Nanobody mutations against a putative Se/S carrier protein from Ruminococcus

An arginine on a helix is the most distinctive residue of this site, a long, charged side chain beside a patch of alanines, valine and leucine. The target is a putative Se/S carrier protein-like domain-containing protein from Ruminococcus, possibly just one domain of it.

Target: MTTTIAMPSLTHAMKGQKVLQAAGYHTQVHKTKQGNAQGCGYSLQVQAGAASVLRLLEQSAVPFLSYTEE

Starting nanobody, numbered sequentially rather than by an antibody scheme: QVKLQQSGGGLVQPGGSLRLSCAASESISSAILMGWYRQAPGNQRELVATIFKDSFTNYADSVKGRFTISRDNAKNTVYLQMNNLEPGDTAVYYCNLLRWNEDDDVDGYWGQGTQVTVSS

In silico complex, binder last:
């Protein structure tokens, strides 16, 4: 199961990655070419279900925009 | 620096039970998350169970109904009760603790690992 999380900035994506990796999640930061606007966006791709991932980000004060779970 | 001391692994027959313990050198009451992960040879480390500061728990689908994570804040210890063990549960199990540090950043700590072997 994989959760992809849209992040507000590179800084927040990097913090989210650090937090998730410190908690043992397999986590990647991706730069999206066609995210939500002309230019670039950032997302986290995490090999885990959304419930625990989002709770960890919230408990670690890392904001996010949206998510999809596959 | 938090140190995590694990115990409780071993060899068990299928259908058997084990309880893993992970004792922290500092208070766990403020930890954001504690959890158990496992890694079998040739595989990536995978999440088994986590428990958050507010006691929300999360389990891998493969262990739901068989494993229970719990903690004892007075003993600074987190437990994994593993019931109805299967050969597929054979792995090295690692405990993990995540907490805020003095710079408003987050640190993760890992135990040394405990072998669990399920074999007939």
């Amino acid at each position: 199961m994989t959760t992809t999380i849209a992040m507000p900035s590179l800084t927040h994506a990097m913090k989210g990655q650090k937090v998730l990796q410190a908690a043992g999640y397999h986590t990647q930061v991706h730069k999206t070419k066609q995210g939500n606007a002309q230019g670039c966006g950032y997302s986290l791709q995490v090999q885990a279900g959304a419930a625990s991932v989002l709770r960890l980000l919230e408990q670690s004060a890392v904001p996010f925009l949206s998510y999809t779970e596959e | 620096q938090v140190k995590l001391q694990q115990s409780g692994g071993g060899l068990v027959q299928p259908g058997g039970s084990l309880r893993l313990s992970c004792a922290a050198s500092e208070s766990i009451s403020s930890a954001i998350l504690m959890g158990w992960y496992r890694q079998a040879p040739g595989n990536q480390r995978e999440l088994v169970a986590t428990i958050f500061k507010d006691s929300f728990t999360n389990y891998a689908d493969s262990v739901k109904g068989r494993f229970t994570i719990s903690r004892d804040n007075a003993k600074n210890t987190v437990y994994l009760q593993m019931n109805n063990l299967e050969p597929g549960d054979t792995a090295v199990y690692y405990c993990n603790l995540l907490r805020w540090n003095e710079d408003d950043d987050v640190d993760g700590y890992w135990g040394q690992g405990t072998q669990v072997t399920v074999s007939s």

All structures and effects here are model predictions, plausible but untested by experiment.

At the start, the binder's CDR2 surrounds target Arg55 with Phe52, Asp54 and Phe56. CDR3 reaches target Lys18, Val19, Ala22, Leu56, Ser60 and Ala61, while the framework meets the target from Ala23 to His26. Each trial mutates the incumbent, the best design so far, and is compared with it. Residues belong to the binder unless marked as the target's.

Trial 1 is Asn58Asp + Asp107Glu, and computed binding goes up. In CDR2, Asp58 keeps the hydrogen bond and close contact that Asn58 makes with target Ser52, and a carboxylate may accept that bond better than an amide. Position 107 in CDR3 has no steady contact either way. Neither mutation is isolated, and both carry forward.

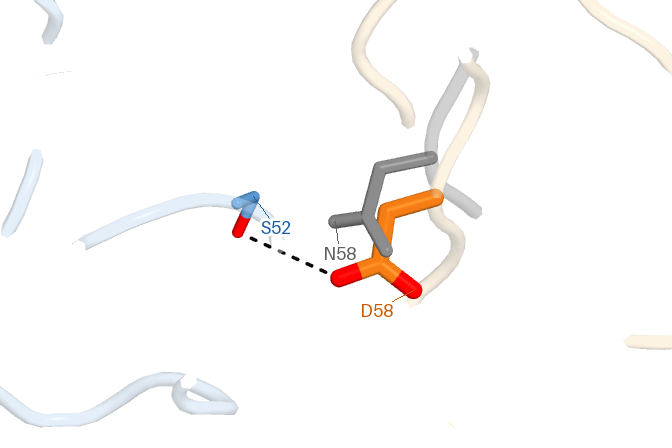
Asn58Asp beside target Ser52, with the old side chain gray, the new one orange and target residues blue. These views use one predicted model apiece and draw its polar contacts as dashes; the description keeps to bonds found in a majority of the models.

In trial 2, Leu33Asp + Asp54Tyr, predicted binding is sharply reduced. Leu33 in CDR1 rests against target Ala23 and Leu56, and Asp54 forms a salt bridge with target Arg55. The variant cannot be placed confidently, plausibly because it puts a charge on a hydrophobic patch while removing an ion pair.

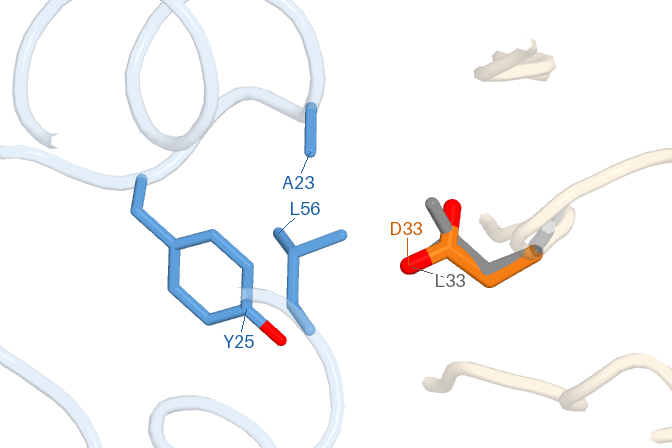
Leu33Asp, laid onto the earlier design's pose, with target Ala23, Tyr25 and Leu56.

Trial 3, Asp58Tyr + Asn96Tyr, is expected to be a much weaker binder. Asp58 hydrogen-bonds to target Ser52, and Asn96 in CDR3 to the backbone of target Ala22. No reliable pose emerges, and two bulky rings may not fit where short polar side chains sit.

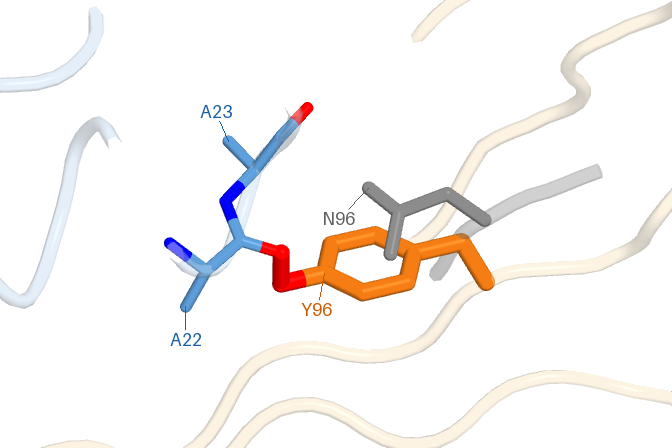
Asn96Tyr with target Ala22 and Ala23.

With Phe56Val + Val106Tyr in trial 4, computed binding goes down. Phe56 covers target Ala51, Ser52 and Arg55, while Val106 nestles against target Val19 and Ser60. The new arrangement is uncertain, but valine offers less covering surface and tyrosine could crowd its neighbours.

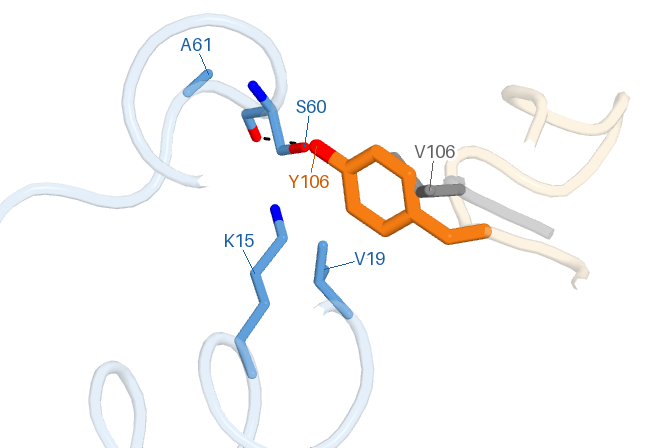
Val106Tyr with target Lys15, Val19, Ser60 and Ala61.

Trial 5, Ile32Gln + Phe56Trp, is predicted to be deleterious. Ile32 in CDR1 grazes target Leu56, Gln59 and Ser60, whereas Gln32 brushes only target Gln59. Trp56 meets the same residues as Phe56. Phe52 even gains target Gln59, and Val106 gains target Lys18 and Ala22, so the contacts do not readily explain the loss.

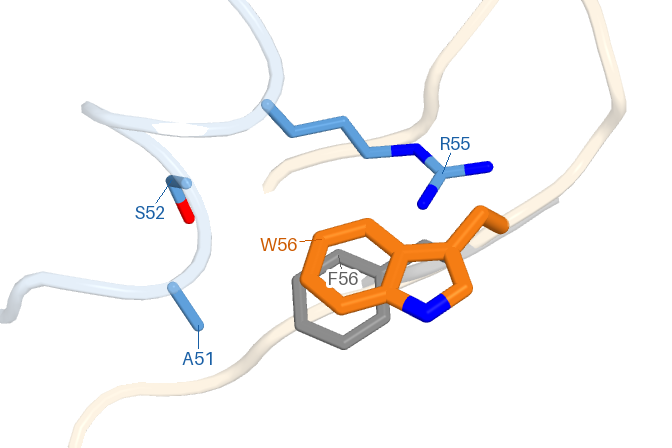
Phe56Trp with target Ala51, Ser52 and Arg55.

Phe52Thr + Val106Tyr, trial 6, sends computed binding far down. Phe52 lies across target Ser52, Arg55 and Leu56, a span threonine is probably too short to cover. The pose is unresolved, and tyrosine again replaces the compact Val106, so either mutation could be responsible.

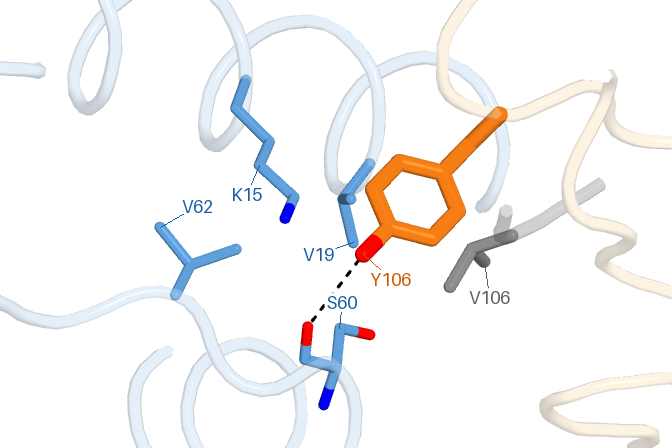
Val106Tyr with target Lys15, Val19, Ser60 and Val62.

For trial 7, Asp58Tyr + Leu98Trp, predicted binding is greatly reduced. Leu98 in CDR3 fits against target Ala22, Ala23 and Leu56, where tryptophan may be too large. The Asp58 carboxylate facing target Ser52 also goes, and the model finds no convincing placement.

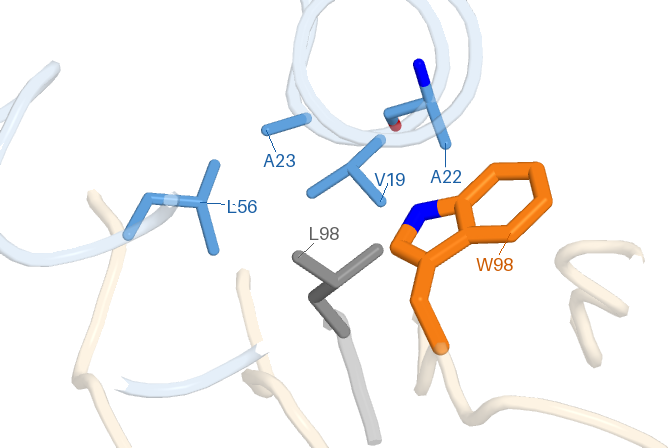
Leu98Trp with target Val19, Ala22, Ala23 and Leu56.

Trial 8, Phe52Leu + Asp105Ser, is expected to be a weaker binder. Leu52 keeps target Arg55 and Leu56 but trades target Ser52 for Gln59, and Ser105 loses the salt bridge to target Lys18. Asp54 gains target Gln59 and Trp100 gains target Lys15, while Arg45 and Asn96 lose their hydrogen bonds to target His26 and Ala22. This suggests the binder shifts into a poorer position.

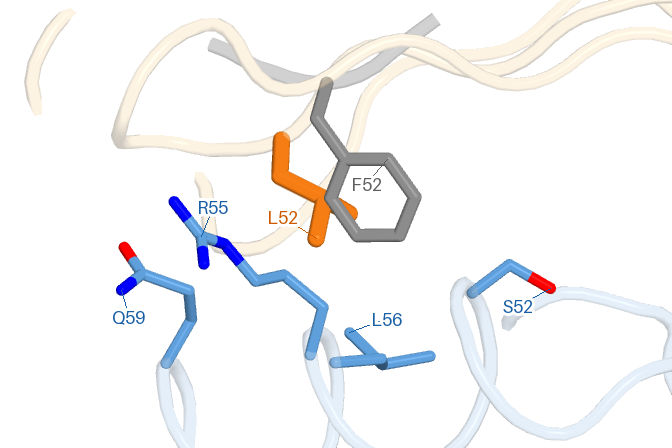
Phe52Leu with target Ser52, Arg55, Leu56 and Gln59.

In trial 9, Asn96Pro + Asp104Gly, predicted binding is improved. Pro96 cannot donate the hydrogen bond to target Ala22 and only skims that residue and target Ala23. Position 104 has no steady contact before or after. In the framework, Arg45 gains hydrogen bonds to the target backbone at Gln21 and Gly24, while Tyr37 loses its bond to target Ala23. The Asp105 salt bridge to target Lys18 also disappears. The new Arg45 bonds may compensate, or glycine may relax CDR3. Both mutations join the incumbent.

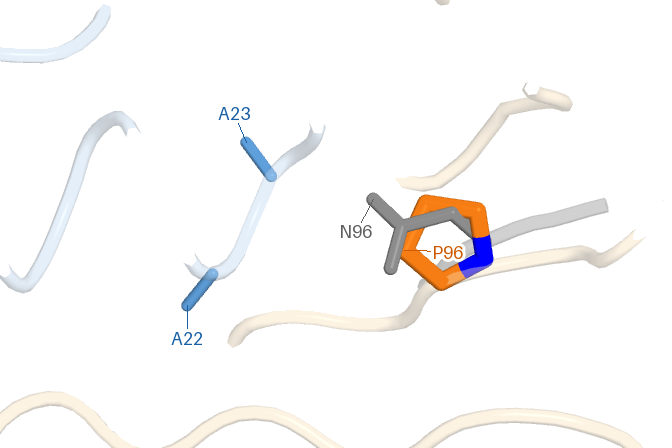
Asn96Pro with target Ala22 and Ala23.

Trial 10, Phe52Ala + Lys53Thr, is predicted to be strongly deleterious, and leaves no dependable pose. Lys53 only brushes target Gln59, so the likelier cause is removing the Phe52 ring from target Ser52, Arg55 and Leu56.

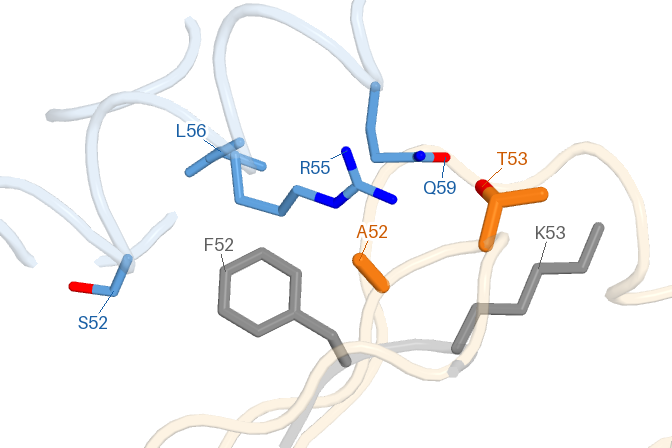
Phe52Ala + Lys53Thr with target Ser52, Arg55, Leu56 and Gln59.

Computed binding falls steeply with trial 11, Leu33Ile + Asp54Tyr, and the placement is uncertain. Isoleucine preserves the hydrophobic character that suits target Ala23 and Leu56, though it branches differently. Suspicion therefore leans toward losing the Asp54 salt bridge with target Arg55.

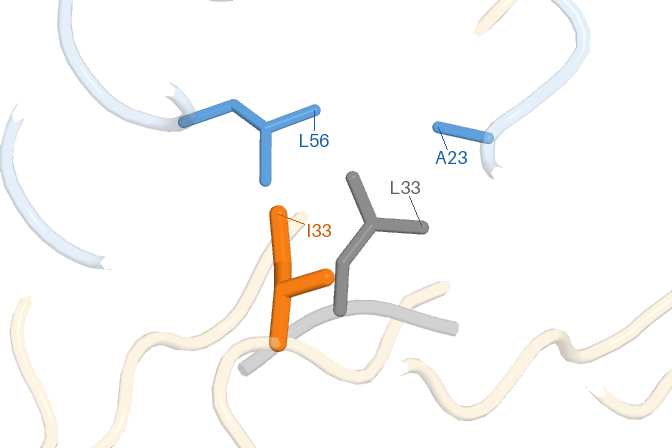
Leu33Ile with target Ala23 and Leu56.

Trial 12 brings Ile32Pro + Asp58Pro, expected to give a far weaker binder. Ile32 has only light contacts, but Asp58 supplies the hydrogen bond to target Ser52, which a proline side chain cannot make. Prolines may also distort the backbone, and no trustworthy complex results.

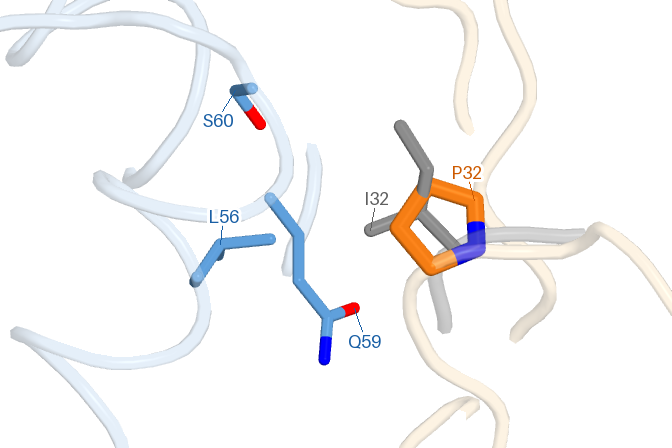
Ile32Pro with target Leu56, Gln59 and Ser60.

With Ile32Tyr + Trp100Tyr in trial 13, predicted binding is heavily reduced. Trp100 in CDR3 lies over target Ser60 and Ala61, and Ile32 sits at the edge of the same helix. The model cannot settle on a pose, perhaps because tyrosine covers too little at 100 or intrudes at 32.

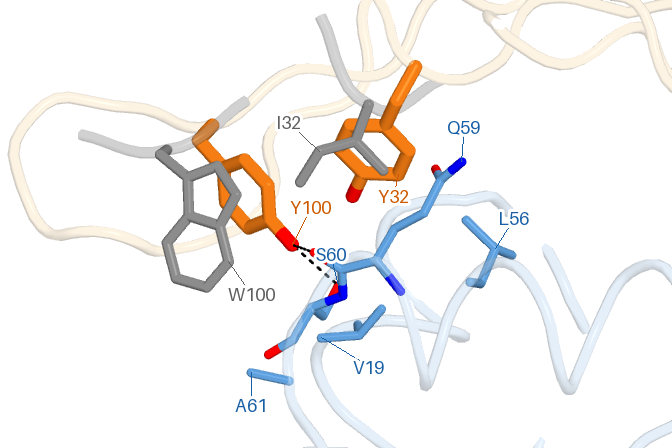
Trp100Tyr + Ile32Tyr with target Val19, Leu56, Gln59, Ser60 and Ala61.

Trial 14 is Asp54Tyr + Asp58Asn, and computed binding goes down sharply, with no credible docking. Asn58 already bonds to target Ser52 in the starting design, which again points to the missing salt bridge with target Arg55. Removing both nearby negative charges may compound the loss.

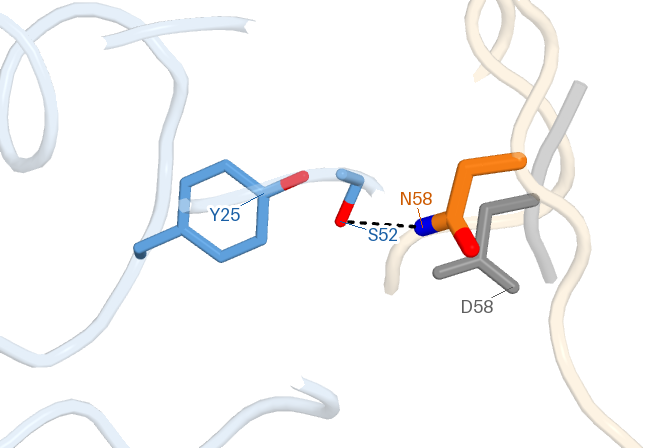
Asp58Asn with target Tyr25 and Ser52.

Phe52Tyr + Pro96Gly, trial 15, is predicted to be highly deleterious. Tyrosine adds a hydroxyl to the ring lying against target Arg55 and Leu56, where it could be hard to accommodate. Glycine may loosen the backbone near target Ala22 and Ala23. With the pose undetermined, both explanations are tentative.

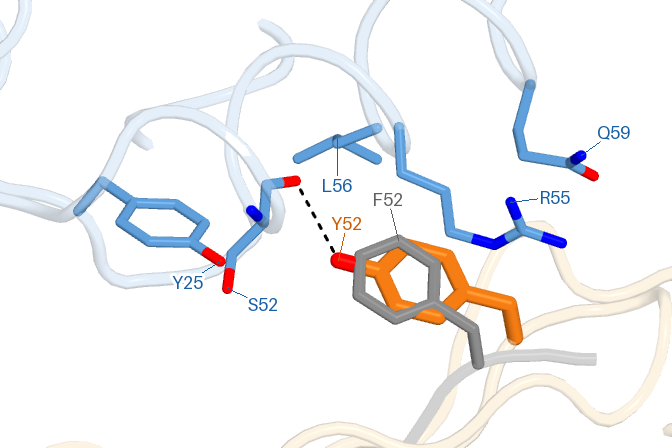
Phe52Tyr with target Tyr25, Ser52, Arg55, Leu56 and Gln59.

In trial 16, Pro96Asn + Leu98Val, computed binding goes up. Asn96 restores the hydrogen bond to the backbone of target Ala22. Val98 touches only target Ala23, giving up leucine's contacts with target Ala22 and Leu56. Tyr37 regains its bond to target Ala23, while Arg45 releases target Gln21 and Gly24. A smaller residue at 98 may let Asn96 and Tyr37 seat better, though the two mutations are not tested separately. Both are kept.

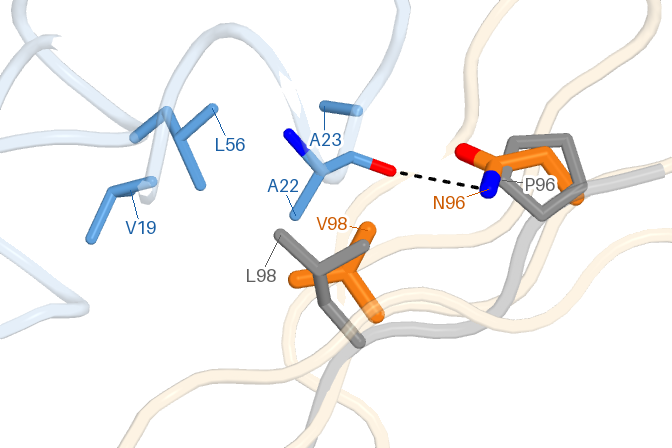
Leu98Val + Pro96Asn with target Val19, Ala22, Ala23 and Leu56.

That design is the best overall, differing from the start by Asn58Asp + Leu98Val + Asp104Gly + Asp107Glu. It is expected to be a much stronger binder than the starting nanobody, with moderate confidence in the modelled interface.

Final sequence: QVKLQQSGGGLVQPGGSLRLSCAASESISSAILMGWYRQAPGNQRELVATIFKDSFTDYADSVKGRFTISRDNAKNTVYLQMNNLEPGDTAVYYCNLVRWNEDGDVEGYWGQGTQVTVSS

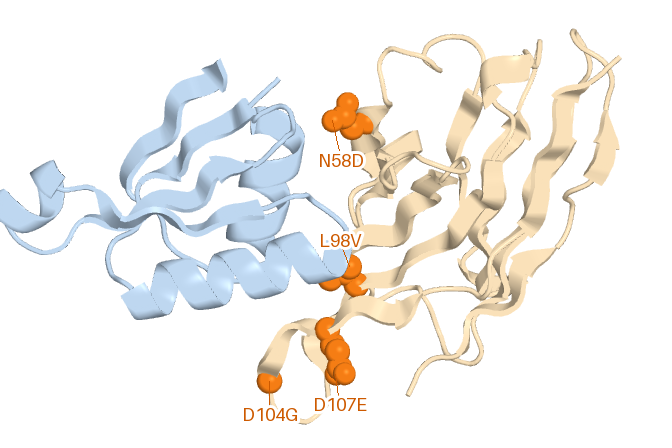
The final complex, target pale blue and binder pale orange, with side chains that differ from the start as orange spheres.

Allowing that every trial pairs two mutations, the predictions favor surrounding target Arg55 with an acid at 54 and phenylalanines at 52 and 56, plus a short hydrogen-bond acceptor at 58 for target Ser52. The target's Val19, Ala23 and Leu56 patch suits modest aliphatic side chains such as Leu33, Val98 and Val106, with Trp100 covering target Ser60 and Ala61. Asn96, Tyr37 and Arg45 hydrogen-bond to the target from Ala22 to His26, though Asn96 is absent from one improved design, and the salt bridge to target Lys18 appears dispensable. The predictions argue against replacing Phe52 or Asp54, putting charge at 33, adding prolines at 32 and 58, or introducing bulky aromatics at 58, 96, 98 or 106.